# Designing a minibinder against a SecDF head subdomain

The starting design is a 71-residue minibinder that meets its target with two helices and two strands. The target is a SecDF P1 head subdomain domain-containing protein from Pontibacter. Nothing here is tested at the bench: the structures and all effects on binding are a model's predictions.

Target sequence: MKSVLTIVLFLLSYSETIAQEKLQTGQYLFSETGTAIVRLKGTDEVFSVNPEPVLTIQDFEEAIVGYAQAPKGRSRVLLIKLSPEGQRKFREFTLQNIGKMSGTVISGELYTAIEIMTMVDIQYLEIRMPGTKRSTKQLVNDLNAEIARNNK

Starting design: MSEELKEIVERLEKFLEKASPEEREFNIKEFEKALKKVEKGEPAPVRLYISVGGPQYGALLMINPDKKKEE

The two are predicted to dock like this:
């Protein structure tokens, strides 16, 4: 009688241990030895990332819709304003990781894959969007809601 | 050309090897615009985002102004 209950409780505990936790919203370093696996949204390409974020939601102050020049004209982008501390962390991160890849995760989904060519000191992360005008606005709204929930 | 700029150009050329002709032309033009801003003595560093193979793949770089222009 009790052995069946014990087995069920063990399986439930084991299932929770096996389940990979969703990556928090933030900036991540790509690494061949990284234990977290994410797919670049809208593609079949998968990346290994260091699961310890370089920037977290606490480093993000605001998300807005922006525009940037692209080969076929102006395109819509997501701009994420970094706090002063977030900006300092990103500058140091890029200085220490020249030649490596990095990406932005939002709600467990990877949106960018970028190579760091130099130290970069920026106030806004720029996320180039493959999606529609509607999907960009929705992402901005969702991210701002997450920022509001997590910044006190 | 400075050693820092030589390294940037080398990384950019390598990165652009996978670019389509249209992507290559666009990114080179944007890089040239950034260089001209620095040569004109723009007081702030010039940031550049390079896109190859789609909007979500890219590279980030910054070109710093020449120190002799800080007066």
């Amino acid at each position: 009688m009790k052995s069946v209950l014990t087995i069920v409780l063990f399986l439930l505990s084991y299932s929770e241990t096996i389940a990979q936790e969703k990556l928090q919203t933030g900036q991540y370093l790509f690494s061949e030895t990284g234990t977290a696996i994410v797919r670049l949204k809208g593609t079949d390409e998968v990346f290994s990332v260091n699961p310890e974020p370089v920037l977290t939601i606490q480093d993000f102050e605001e998300a807005i819709v922006g525009y940037a020049q692209a080969p076929k004209g102006r395109s819509r982008v997501l701009l994420i304003k970094l706090s002063p501390e977030g900006q300092r962390k990103f500058r140091e991160f890029t200085l220490q990781n020249i030649g490596k890849m990095s990406g932005t995760v939002i709600s467990g989904e990877l949106y960018t894959a970028i190579e760091i060519m130099t130290m970069v000191d920026i106030q806004y992360l720029e996320i180039r969007m493959p999606g529609t005008k509607r999907s960009t606005k929705q992402l901005v709204n969702d991210l701002n809601a997450e920022i509001a929930r997590n910044n006190k | 050309m400075s050693e820092e700029l030589k390294e940037i150009v080398e990384r950019l050329e390598k990165f652009l090897e996978k670019a389509s002709p249209e992507e290559r032309e666009f990114n080179i033009k944007e890089f040239e615009k950034a260089l001209k801003k620095v040569e004109k003595g723009e007081p702030a560093p010039v940031r550049l985002y390079i896109s190859v193979g789609g909007p979500q793949y890219g590279a980030l770089l910054m070109i710093n102004p020449d120190k002799k222009k800080e007066e």

The binder's second strand lies alongside the target, with G58 and L60 making backbone hydrogen bonds to target A113, E115 and M117. Its first strand reaches target I114, I122 and R128. The first helix rests on target E115, M117 and T118, and the second places F26 against target Q69, A70 and P71.

Each step makes one substitution in the baseline, the best binder so far.

## The two strands at the target's edge

Problem: What does Y49→H do in the binder's first strand?

Solution: The model sees little difference, and the baseline stands. Tyrosine lies against target I114 and R128, while histidine lies against E126 and R128. A smaller ring may suffice beside that arginine.

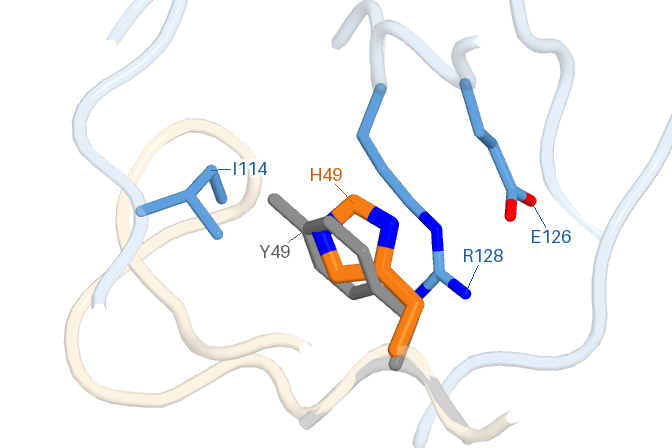
Y49→H with target I114, E126 and R128, showing the old side chain in gray, the new one in orange and target residues in blue. Here and below, any dashes link polar atoms that lie close in one sampled model; the text goes by what most predictions agree on, which may be fewer bonds.

Problem: How does A59→I fare in the second strand?

Solution: It is a predicted loss and is dropped. Alanine touches target E115 and M117, but isoleucine touches only M117. Binder F15 loses both residues, although binder R11 gains a salt bridge to E115. The branched side chain may crowd the neighboring helix.

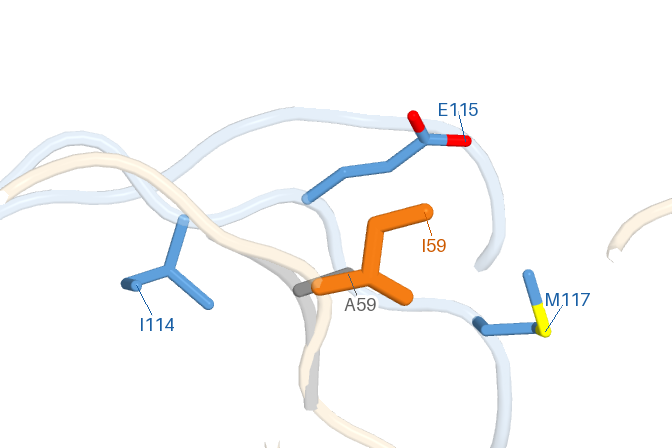
A59→I beside target I114, E115 and M117.

Problem: What about a larger ring, Y49→W?

Solution: Predicted binding hardly moves, so tyrosine stays. Tryptophan keeps the contact with target R128 and gives up I114. Its extra surface finds no new partner.

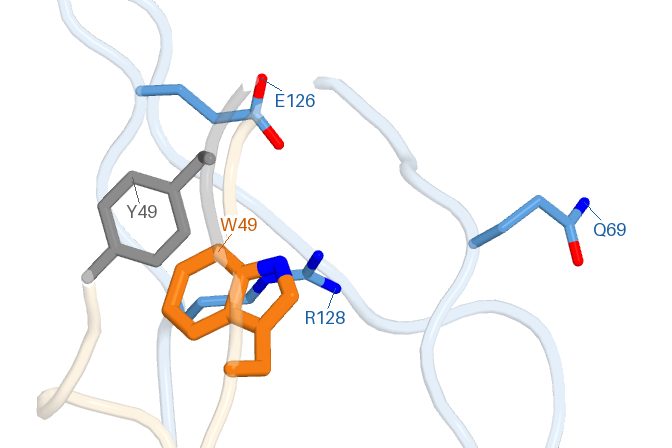
Y49→W near target Q69, E126 and R128, with the old binder overlaid on the new pose.

Problem: What happens when L60→N makes a second-strand residue polar?

Solution: The substitution is computed to be about neutral and is not kept. Asparagine loses leucine's contact with target F90 but retains I114 and the backbone hydrogen bonds to E115 and M117. The backbone pairing may matter more here than the side chain.

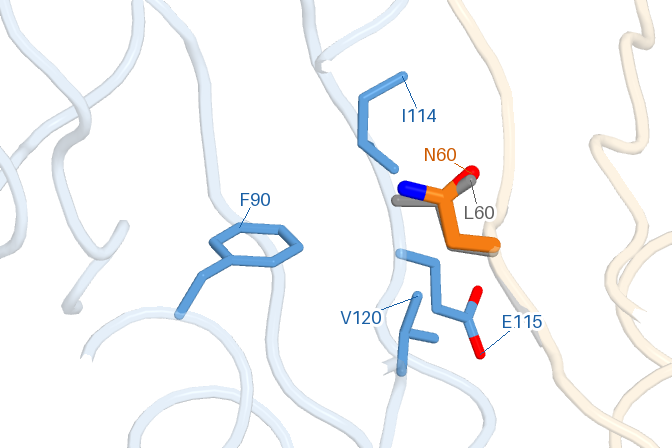
L60→N among target F90, I114, E115 and V120.

Problem: And if Y49→G removes a side chain altogether?

Solution: This binder is less likely to bind, by the model, and is set aside. Glycine makes no lasting target contact, and binder R47 ends up near the like-charged target R128. Losing the ring probably costs packing, and glycine may also loosen the strand.

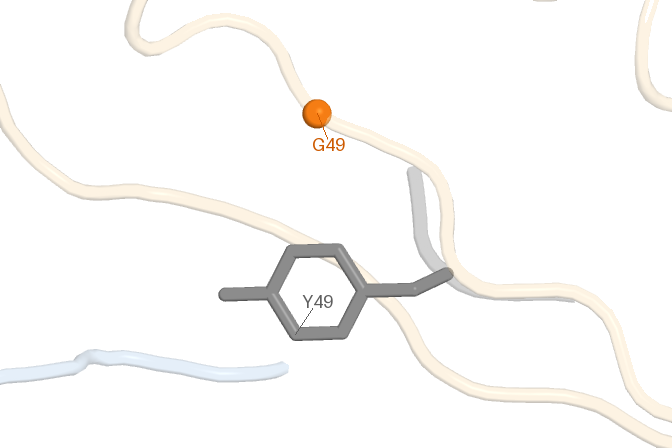
Y49→G with the old binder overlaid on the new pose and no target residue close enough to draw.

Problem: What does L61→H bring to the second strand?

Solution: It brings a large predicted loss, so leucine remains. Histidine still touches target M117 and adds T118, so the contacts alone do not explain the drop. A polar ring may suit the greasy methionine less well than leucine does.

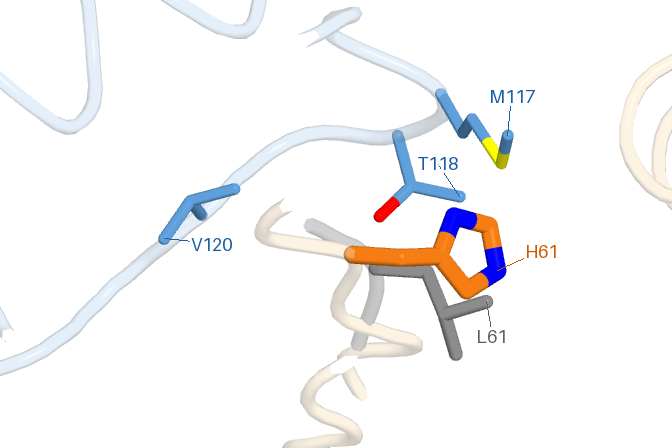
L61→H next to target M117, T118 and V120.

## Along the second strand and beside R128

Problem: How does P55→V play out at the near end of the second strand?

Solution: It is computed to be favorable and becomes the baseline. Proline only grazes target R128 and M129, whereas valine settles against T43 and E45. Binder R47 trades target I122 for E126 and a hydrogen bond to the Y124 backbone, and binder P45 takes up I122. Valine suits strands better than proline, which may allow this reseating.

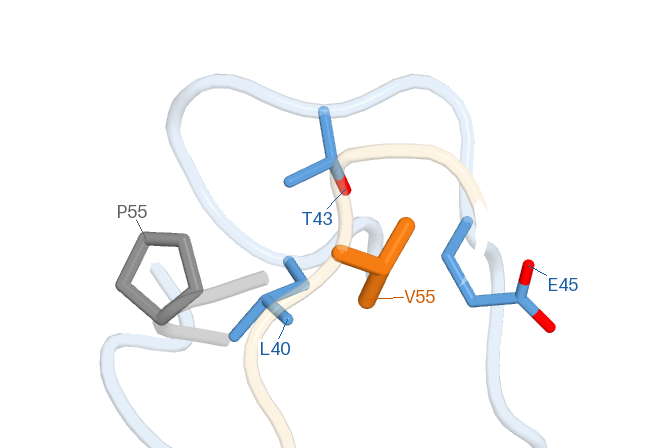
P55→V near target L40, T43 and E45, with the old binder overlaid on the new pose.

Problem: With V55 in place, what does Y49→H do?

Solution: The prediction is essentially unchanged, and tyrosine stays. Both rings lie against target R128. Histidine adds a hydrogen bond to it, with no evident benefit.

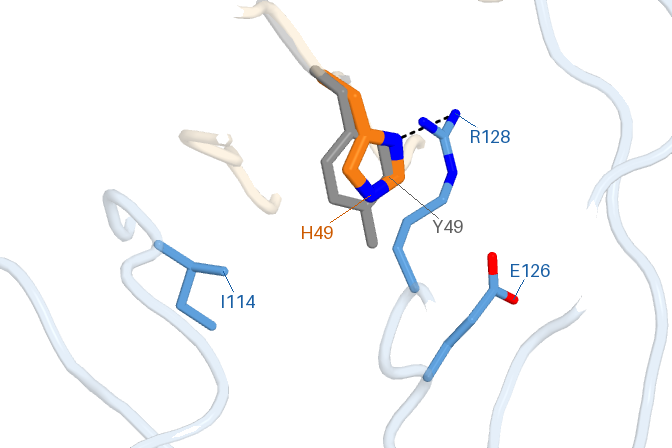
Y49→H beside target I114, E126 and R128.

Problem: What follows from Y57→N in the second strand?

Solution: The binder is far less likely to bind, by the model, and the substitution is discarded. Tyrosine rests against target F47, while asparagine merely brushes L40, E45 and A113. The shorter, polar side chain probably cannot cover this largely hydrophobic patch.

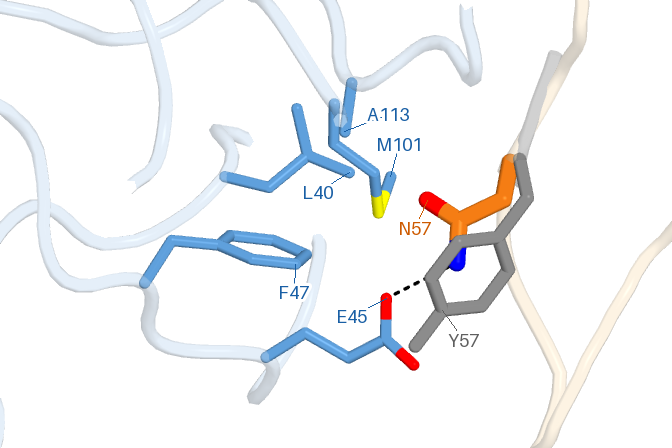
Y57→N with target L40, E45, F47, M101 and A113.

Problem: What happens when Y49→F takes away a hydroxyl?

Solution: There is no clear predicted gain or loss, and the baseline holds. Phenylalanine keeps target R128 and also reaches A70 and P71. The hydroxyl appears dispensable.

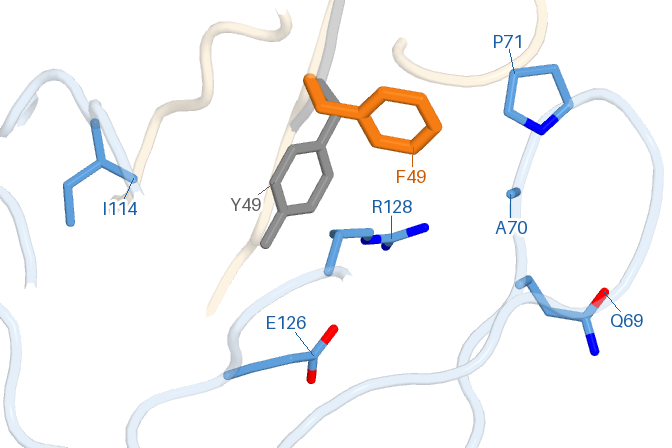
Y49→F among target Q69, A70, P71, I114, E126 and R128.

Problem: How does M62→Q fare at the far end of the second strand?

Solution: The result is a predicted gain, and Q62 joins V55 in the baseline. Like methionine, glutamine touches target V120 and hydrogen-bonds through its backbone to T118. It also replaces simple contact with target D121 by a hydrogen bond to that residue's backbone, a plausible source of the gain. Binder Y57 loses its contact with target F47, so that contact alone may not explain tyrosine's value.

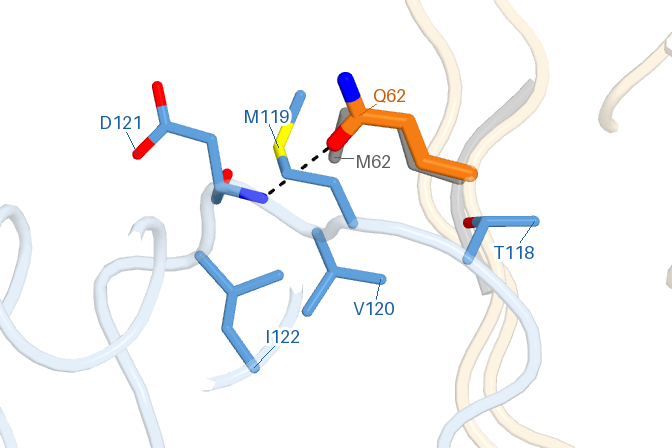
M62→Q along target T118, M119, V120, D121 and I122.

## Around target M117

Problem: What does an aromatic ring do in A59→Y?

Solution: It is computed to be strongly unfavorable, and alanine stays. Tyrosine adds target E115 to alanine's M117 contact, but binder F15 and L48 both lose M117. As with isoleucine, bulk here seems to displace neighbors, and the salt bridge from binder R11 to target E115 again fails to compensate.

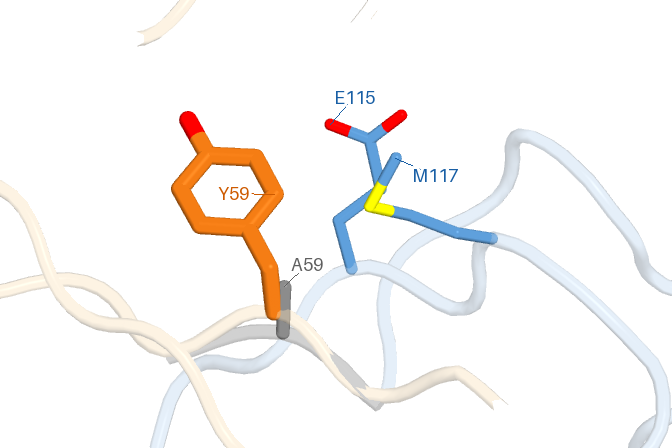
A59→Y against target E115 and M117.

Problem: Does moving a branch point with L60→I matter?

Solution: By the model, binding is about as likely as before, so leucine is retained. Isoleucine keeps target I114 and V120 but loses F90 and I122. The backbone hydrogen bonds to target E115 and M117 survive, as they do with asparagine.

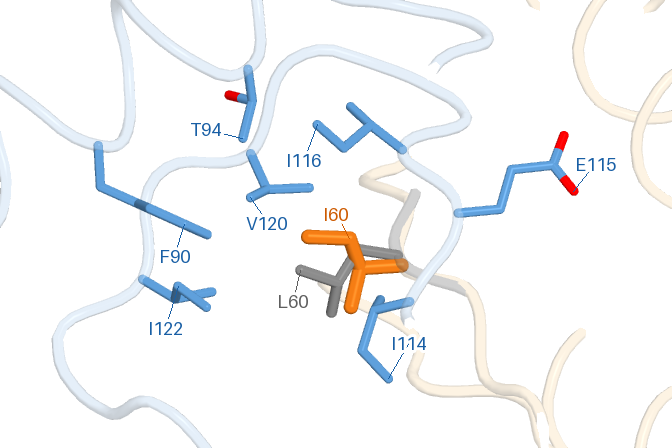
L60→I among target F90, T94, I114, E115, I116, V120 and I122.

Problem: What comes of L48→F in the first strand?

Solution: A predicted loss follows, and the baseline is unchanged. Leucine touches target M117, whereas phenylalanine finds no stable target contact, and binder L60 loses target I114. The rigid ring may fit poorly in the space leucine fills.

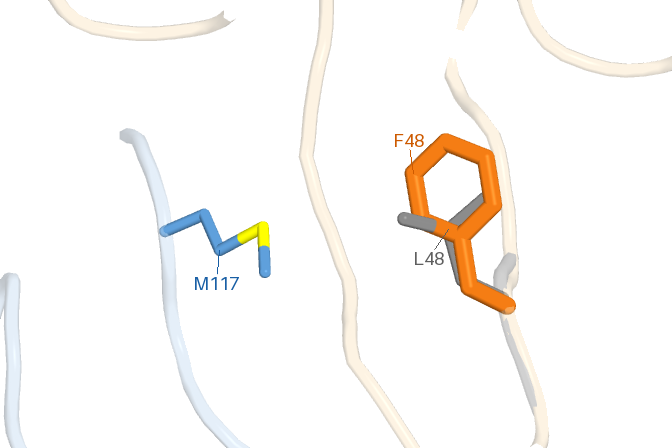
L48→F near target M117.

## Beside target D121, E126 and R128

Problem: With both V55 and Q62 present, how does Y49→H do?

Solution: It is computed to be roughly neutral and is not adopted. Tyrosine now hydrogen-bonds to target E126, while histidine bonds to R128 instead. Both rings lie against R128, which may be what counts.

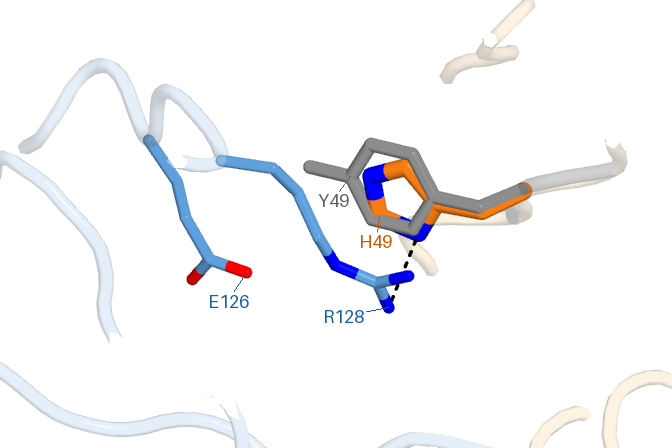
Y49→H with target E126 and R128.

Problem: What does P45→Q change in the first strand?

Solution: Predicted binding stays about level, and proline remains. Glutamine keeps the contact with target I122 and adds a hydrogen bond to the D121 backbone. Binder L60 meanwhile loses target I114 and I122, which may offset the new bond.

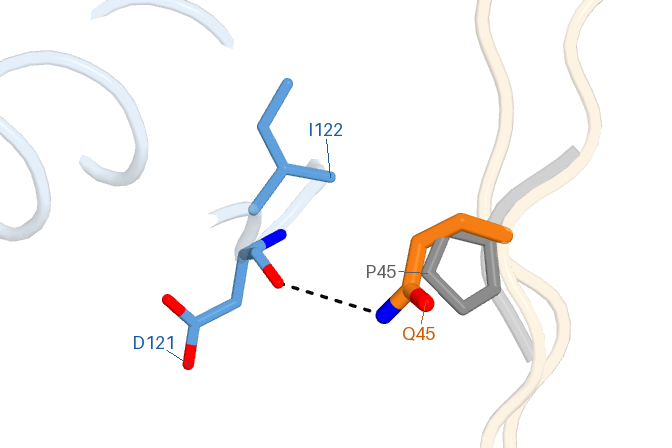
P45→Q beside target D121 and I122.

Problem: What is the effect of a negative charge from Q56→E in the second strand?

Solution: The model finds no real change, so glutamine stays. Both side chains touch target R128, and glutamate adds a salt bridge. Pairing charges also means stripping away water, which may cancel the benefit.

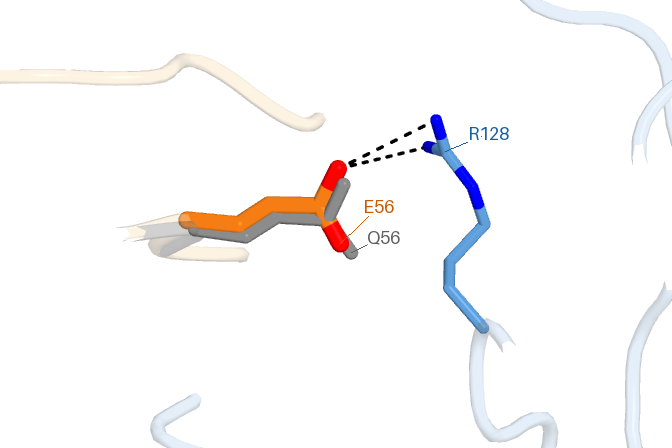
Q56→E next to target R128.

## What the target asks of a binder

The best design carries P55→V and M62→Q. It is far more likely to bind than the start, by the model, and its interface is predicted with confidence.

Final design: MSEELKEIVERLEKFLEKASPEEREFNIKEFEKALKKVEKGEPAPVRLYISVGGVQYGALLQINPDKKKEE

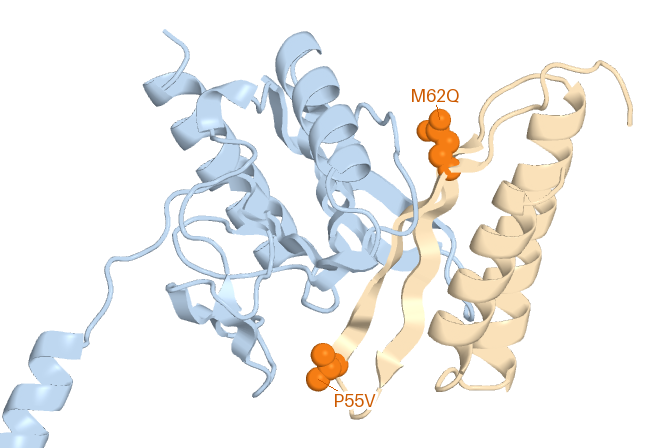
The final complex, with the target in pale blue, the binder in pale orange and the side chains that differ from the start as orange spheres.

The predictions favor a binder strand paired with target A113, E115 and M117 through the backbones of G58 and L60. At its ends they favor valine at binder position 55, against target T43 and E45, and glutamine at 62, bonded to the target D121 backbone. Tyrosine at 57 is much preferred to asparagine, although it has no firm target contact in the final pose.

Around target M117, the preference is for a small alanine at binder position 59 and leucines at 48 and 61, with F15 alongside. Beside target R128, binder position 49 does best with a ring, and all four tried serve about equally. Binder positions 45, 56 and 60 tolerate the substitutions tried.

The predictions argue against bulk at binder position 59, phenylalanine at 48, histidine at 61 and glycine at 49. They also caution against counting on an added hydrogen bond or salt bridge, especially when packing around target M117 is lost.